# Replacements in a nanobody modeled against a ClpX-type ZB domain-containing protein

Target, a ClpX-type ZB domain-containing protein from the PVC group (possibly a single domain): MDLNHILISVGKMIKCDLCKKRKGEIPVTDEKAGKQILICESCDLDLFDARTLQNKLVKEIKIQIKHHKKRQNIPAVNSLEYLMSII

Starting nanobody (VHH), numbered sequentially: QVQLQESGGGLVQAGGSLRLSCAASGNISILYVMGWYRQAPGKERELVAGISLGGRTNYADSVKGRFTISRDNAKNTVYLQMNSLKPEDTAVYYCAVQPLFPSGPRDDLDYWGQGTQVTVSS

Modelled complex:
Amino acid sequence: MDLNHILISVGKMIKCDLCKKRKGEIPVTDEKAGKQILICESCDLDLFDARTLQNKLVKEIKIQIKHHKKRQNIPAVNSLEYLMSII
Amino acid sequence: QVQLQESGGGLVQAGGSLRLSCAASGNISILYVMGWYRQAPGKERELVAGISLGGRTNYADSVKGRFTISRDNAKNTVYLQMNSLKPEDTAVYYCAVQPLFPSGPRDDLDYWGQGTQVTVSS
Repeated sequence: MDLNHILISVGKMIKCDLCKKRKGEIPVTDEKAGKQILICESCDLDLFDARTLQNKLVKEIKIQIKHHKKRQNIPAVNSLEYLMSII
Repeated sequence: QVQLQESGGGLVQAGGSLRLSCAASGNISILYVMGWYRQAPGKERELVAGISLGGRTNYADSVKGRFTISRDNAKNTVYLQMNSLKPEDTAVYYCAVQPLFPSGPRDDLDYWGQGTQVTVSS
């Protein structure tokens, strides 16, 4: 039996800790769990894009809160502050 | 619990180039996303470029094709190569980092440097 074939047949791909499907390649610290995990390139992309959008949303909400405070539109401030508290 | 030190800013003629560096120290386990932001006088701080630990990048539209972000994970350092500089690029440039899973309200989870001034004269 070919040794290469045996290794491929039994080969354990260390799977991505997030999707459990693709190869885990990128060691990152999960700060919440206090341990290192492996993530795949696709999950890295998805998390990066999601984080970028979240940061942009937070910035825009803060701009709107400042704008409505200047105009003393308190109902808008209250609604936006509630939104900040849940995202 | 992470310290960020920017360098490489200065005065440059329009069309010129600068390379910014940001070295991180302290709790480097939280360096998932590293990035550059800028703030011009009287304007809001805006994203310039970001890079994940795995090398995924994004850029503000105003800098695409002119700026390149990169990182050296062994040195915990992020770089911004700025080419074809314009007077509109004049701002204080801030380095920032974000962990993989922030554990609280978003603004108090970002770690920021003190900033480095970039001034582009016409």

All structures and effects on binding are estimates from structure prediction, not measurements.

## 1. p.Ile30Leu + p.Asn58Leu + p.Pro99Gln

The modeled complex suggested that these replacements, one in each CDR, loosened binding relative to the starting design. Binder Ile30 and Pro99 had rested against target Glu31, and the Pro99 backbone had hydrogen-bonded to target Arg51. Binder Asn58 had met target Phe48 and bonded to Thr52, which a leucine side chain cannot do. The mutant could not be placed reliably, leaving the cause unresolved.

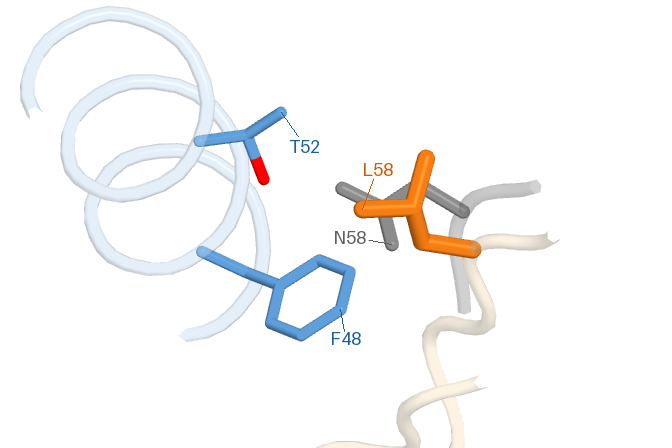
Binder p.Asn58Leu with target Phe48 and Thr52, with the old side chain gray, the new one orange and target residues blue. The close-ups each come from a single predicted structure, whose polar contacts are dashed; some don't hold up in repeat predictions, and the text doesn't count them.

## 2. p.Ser29Gln

This CDR1 replacement was expected to leave the complex about as stable as before. Glutamine lost serine's packing against target Thr29 but kept the backbone hydrogen bond to it, which needs no particular side chain. The starting design remained the running best.

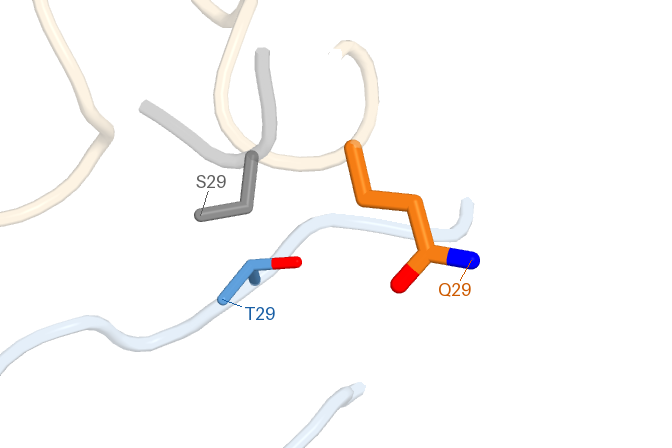
Binder p.Ser29Gln with target Thr29.

## 3. p.Val33Ile

With this CDR1 replacement, the nanobody became a stronger predicted binder and the new running best. Valine had contacted target Phe48, whereas isoleucine also reached target Arg51. The extra methylene probably extended the nonpolar contact along this helical surface.

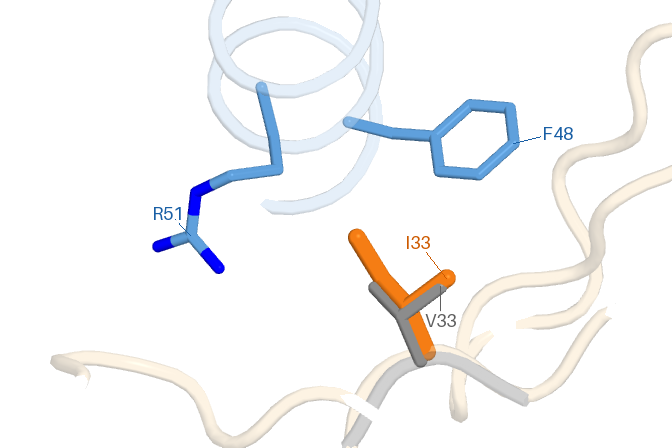
Binder p.Val33Ile with target Phe48 and Arg51.

## 4. p.Arg56Glu

What this CDR2 replacement produced was weaker predicted binding, and it was dropped. Arginine had lain against target Leu45 and Phe48. The mutant adopted a different pose, in which glutamate only grazed target Asn78. A shorter, acidic side chain may have covered the hydrophobic patch poorly and been repelled by nearby target Asp44.

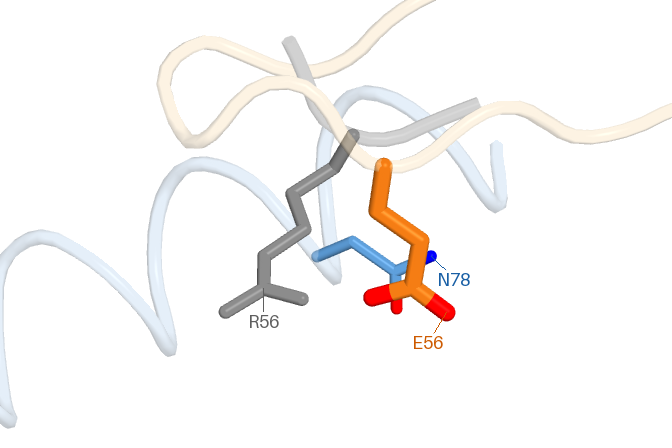
Binder p.Arg56Glu with target Asn78, the old binder superimposed on the new pose.

## 5. p.Ile30Ser + p.Gly50Ala + p.Pro99Leu

The model suggested that these replacements tightened binding, and all three were carried forward. In CDR1, Ile30 had only brushed target Glu31, whereas Ser30 met target Val28 and bonded through its backbone to Thr29. In CDR2, the methyl of Ala50 firmed up a marginal contact with target Phe48. In CDR3, Leu99 kept proline's contacts with target Glu31 and Arg51.

Elsewhere, binder Tyr32 traded packing against target Asp44 for Leu47, and binder Asp107 reached target Met84. Binder Ser29 lost its backbone bond to target Thr29. No single replacement could be credited.

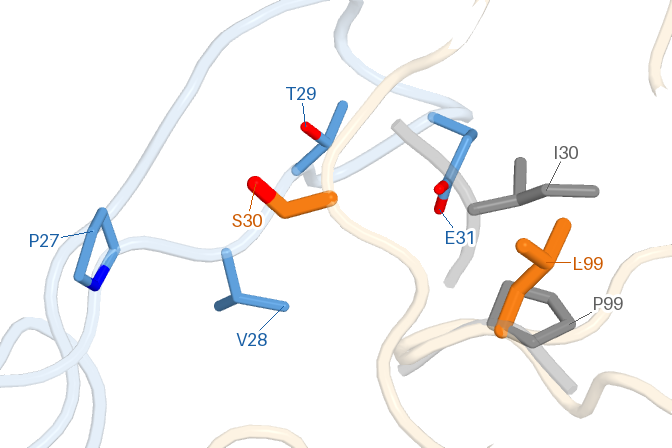
Binder p.Ile30Ser + p.Pro99Leu with target Pro27, Val28, Thr29 and Glu31, the old binder superimposed on the new pose.

## 6. p.Ser30Met + p.Tyr32Ser + p.Asp107Tyr

These replacements were expected to weaken the complex greatly and were discarded. In CDR1, Met30 exchanged target Val28 for Asp30 while keeping a backbone bond to Thr29. Binder Tyr32 had lain against target Val28 and Leu47 and hydrogen-bonded to Asp44, but serine made no lasting contact. In CDR3, Tyr107 lost aspartate's contacts with target Lys62 and Met84. Removing the Tyr32 ring and the acid beside a lysine could both have contributed.

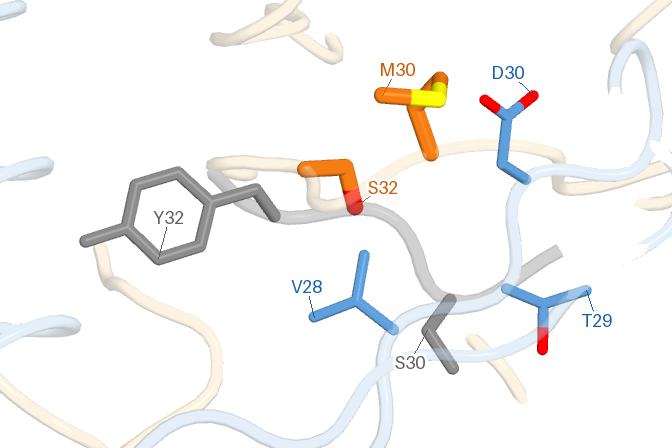
Binder p.Ser30Met + p.Tyr32Ser with target Val28, Thr29 and Asp30, the old binder superimposed on the new pose.

## 7. p.Leu53Ala

Swapping in this CDR2 replacement gave a stronger predicted binder, which became the running best. Leucine had pressed against target Val28, while alanine only skimmed Ile26, Pro27 and Val28. Binder Ser30 gained a backbone-to-backbone hydrogen bond with target Thr29, so less bulk may have let CDR1 settle against this strand.

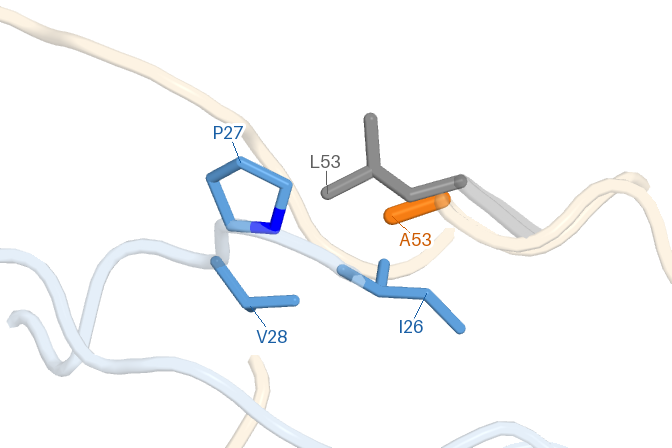
Binder p.Leu53Ala with target Ile26, Pro27 and Val28.

## 8. p.Ile51Phe + p.Thr57Ile + p.Leu100Tyr

This combination produced weaker predicted binding and was not kept. In CDR2, position 51 stayed marginally in touch with target Phe48, and position 57 lost its faint contact there. In CDR3, Leu100 had met target Val28 and Ile37, with a backbone bond to Arg51. Tyr100 kept Val28 but otherwise engaged target Ile39, Leu47, Phe48 and Asp44.

CDR1 formed new hydrogen bonds, but binder Ser30 lost its backbone bonds to target Thr29, and binder Tyr32 left target Val28. The larger ring may have displaced CDR1, although its effect was not isolated.

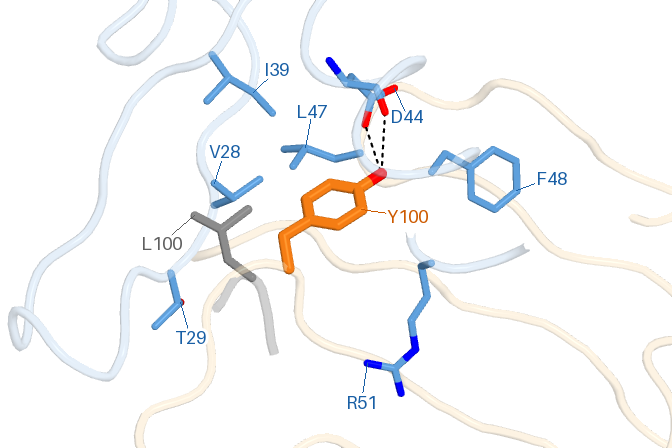
Binder p.Leu100Tyr with target Val28, Thr29, Ile39, Asp44, Leu47, Phe48 and Arg51.

## 9. p.Ile51Trp + p.Gly54Pro + p.Phe101Pro

The model suggested that these replacements loosened binding greatly, and they were discarded. In CDR2, Ile51 had scarcely met target Phe48, and the Gly54 backbone had bonded to target Asp44. In CDR3, Phe101 had rested against target Leu18 and Asp30. No dependable pose emerged. Proline restricts the backbone and lacks an amide hydrogen, so either proline could have been disruptive, as could the bulky tryptophan.

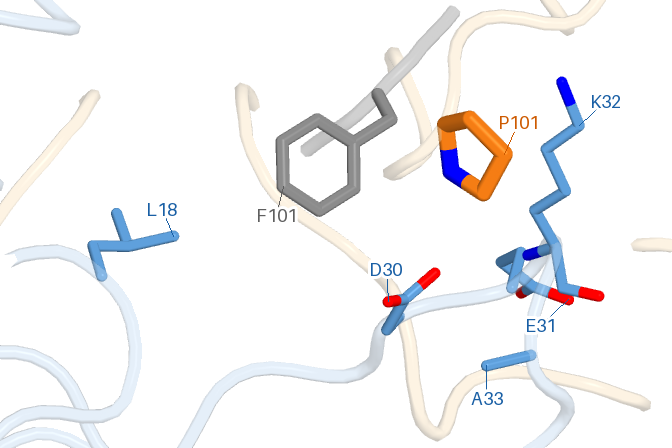
Binder p.Phe101Pro with target Leu18, Asp30, Glu31, Lys32 and Ala33, the mutant superimposed on the earlier design's pose.

## 10. p.Leu31Val + p.Gly55Leu + p.Pro105Gly

These replacements were expected to strengthen the complex, and all joined the running best. Position 31 in CDR1 gained a glancing contact with target Val28. Position 55 in CDR2 still only brushed target Asp44, and position 105 in CDR3 stayed off the target. Direct contacts thus explained little. Binder Phe101 gained a backbone-to-backbone bond with target Lys32 while binder Pro102 left target Arg51, suggesting an indirect adjustment of CDR3.

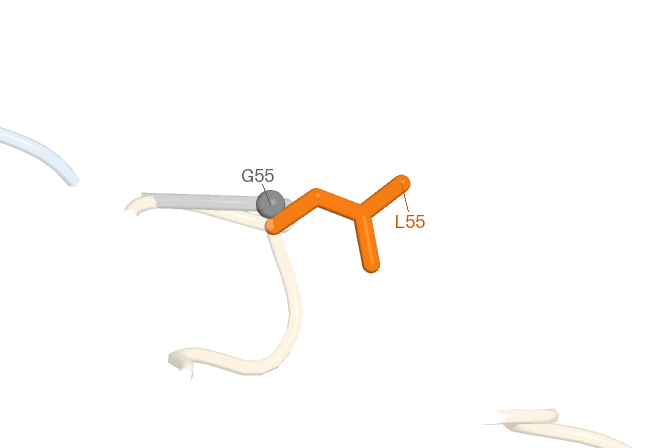
Binder p.Gly55Leu, with no target residue near enough to be drawn.

## 11. p.Ala53Ser + p.Gly105Pro + p.Leu109Tyr

With these replacements, the nanobody was predicted to bind much like the running best, which was retained. In CDR2, Ser53 stayed, like alanine, in light contact around target Ile26, Pro27 and Asp44. In CDR3, restored Pro105 remained off the target, and Tyr109 made fuller contact than leucine with target Arg51. New bonds from binder Arg106 to target Gln54 and Asn55 may have been offset as binder Ser30 and Leu100 left target Val28 and Ile37, respectively.

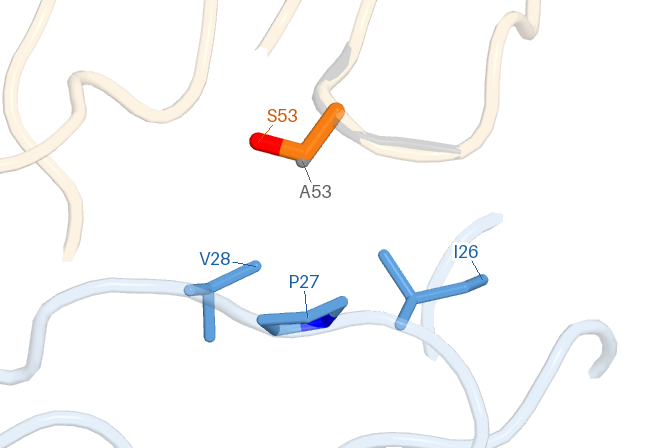
Binder p.Ala53Ser with target Ile26, Pro27 and Val28.

## 12. p.Leu99Asn

What this CDR3 replacement produced was weaker predicted binding, so leucine stayed. Asparagine preserved the contact with target Glu31 and the backbone bond to Arg51, but binder Phe101 lost its bond to target Lys32. A nonpolar side chain may have held this loop in place better.

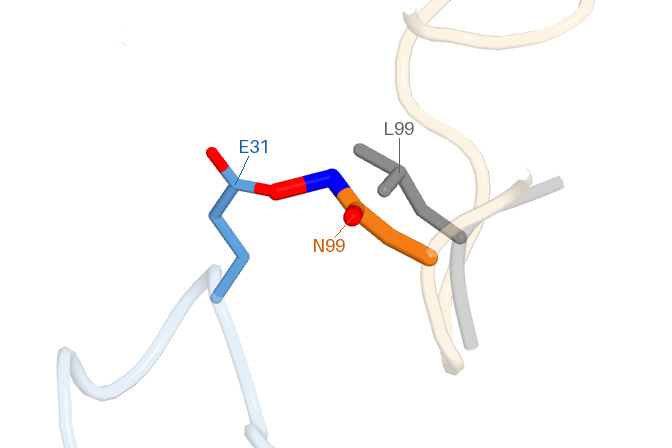
Binder p.Leu99Asn with target Glu31.

## 13. p.Ile28Tyr + p.Ile33Met + p.Asn58Leu

The model suggested that these replacements left binding essentially unchanged, and they were not adopted. In CDR1, Tyr28 kept isoleucine's contacts with target Thr29 and Glu31, while Met33 kept target Phe48 but lost Arg51. In CDR2, Leu58 met target Phe48 as asparagine had. Binder Arg56 gained a salt bridge to target Asp44 as binder Gly54 lost its bond there, so gains and losses may have canceled.

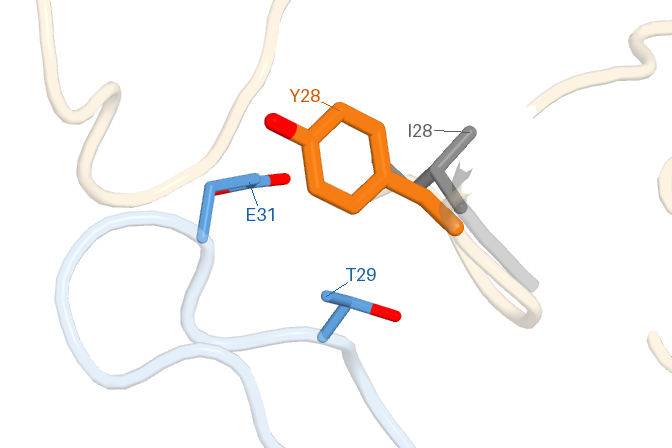
Binder p.Ile28Tyr with target Thr29 and Glu31.

## 14. p.Ser103Arg

This CDR3 replacement was expected to make little difference to the complex and was not kept. Serine had brushed target Glu31 and Lys32, and arginine added only a light touch on Gly34. No salt bridge to target Glu31 appeared, consistent with a peripheral position.

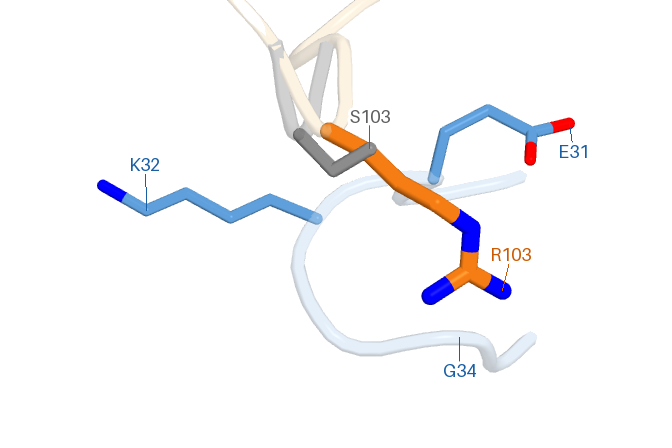
Binder p.Ser103Arg with target Glu31, Lys32 and Gly34.

## 15. p.Leu99Asp

Swapping in this CDR3 replacement gave a far weaker predicted binder, which was discarded. Aspartate kept the backbone bond to target Arg51 but lost contact with Glu31. Binder Phe101 lost its bond to target Lys32, and binder Ser30 lost its Val28 contact and backbone-to-backbone bond with Thr29. Because similarly sized asparagine had cost less, repulsion from target Glu31 probably added to the loss of the nonpolar side chain.

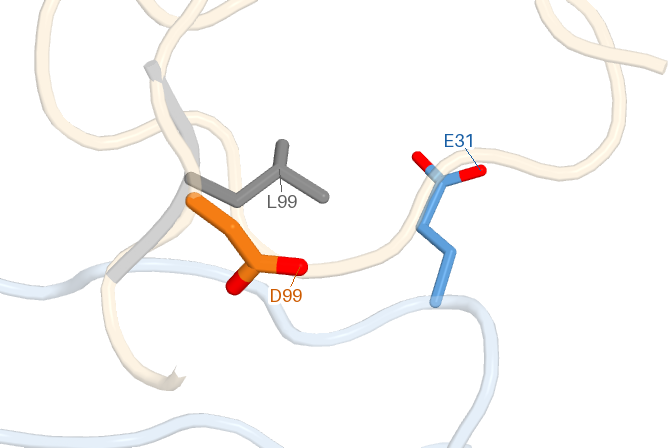
Binder p.Leu99Asp with target Glu31.

## 16. p.Ser29Phe

This CDR1 replacement produced largely unaltered predicted binding and was not adopted. Phenylalanine exchanged serine's hydrogen bond to target Thr29 for packing against Thr29 and Gln36, while binder Ser30 left target Val28. As with glutamine, the position appeared tolerant.

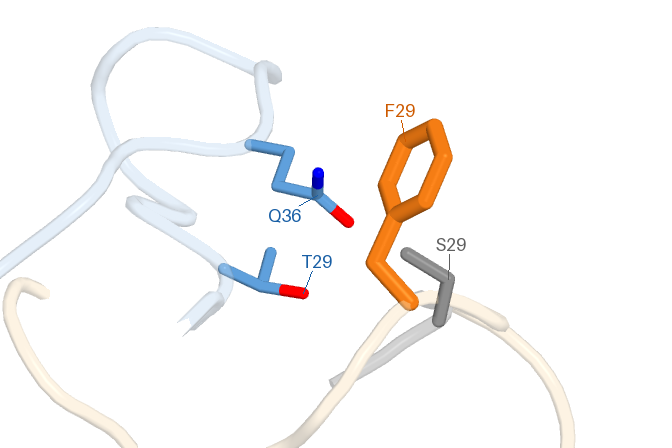
Binder p.Ser29Phe with target Thr29 and Gln36.

## Final design and target preferences

The best design was mutant 10, with a confidently modeled interface and far stronger predicted binding than the start. It carried p.Ile30Ser + p.Leu31Val + p.Val33Ile + p.Gly50Ala + p.Leu53Ala + p.Gly55Leu + p.Pro99Leu + p.Pro105Gly.

Final sequence: QVQLQESGGGLVQAGGSLRLSCAASGNISSVYIMGWYRQAPGKERELVAAISAGLRTNYADSVKGRFTISRDNAKNTVYLQMNSLKPEDTAVYYCAVQLLFPSGGRDDLDYWGQGTQVTVSS

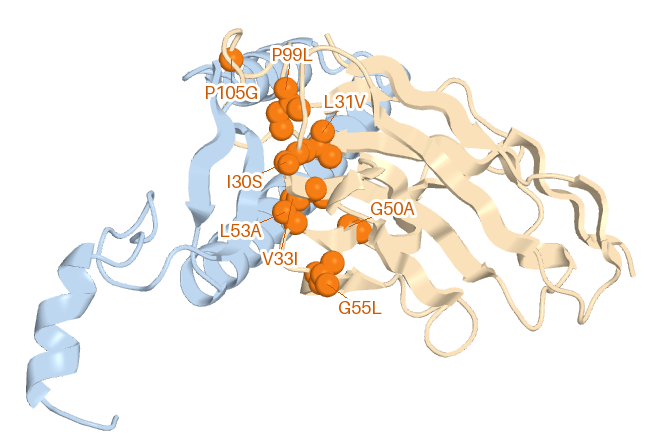
The whole final complex, with the target pale blue, the binder pale orange and side chains differing from the start as orange spheres.

The predictions favored covering the helical surface around target Phe48 with binder Ile33, Ala50, Ser52, Arg56 and Asn58. Isoleucine outperformed valine at 33, and arginine outperformed glutamate at 56. Target Asp44 took hydrogen bonds from binder Tyr32, Ser52 and the Gly54 backbone.

Along target Val28 to Lys32, the predictions favored backbone pairing by binder Ser30 and Phe101, a small side chain at 53, and leucine at 99 beside target Glu31. Hydrophobic binder Leu100 and Phe101 met target Ile37 and Leu18, respectively. Binder positions 29 and 103 tolerated larger side chains without benefit.

The clearest things to avoid were acids at binder positions 56 and 99, and asparagine at 99. Removal of binder Tyr32 or Asp107, tyrosine at 100, aromatics at 51, and proline at 54 or 101 were also disfavored, but only in combination with other replacements.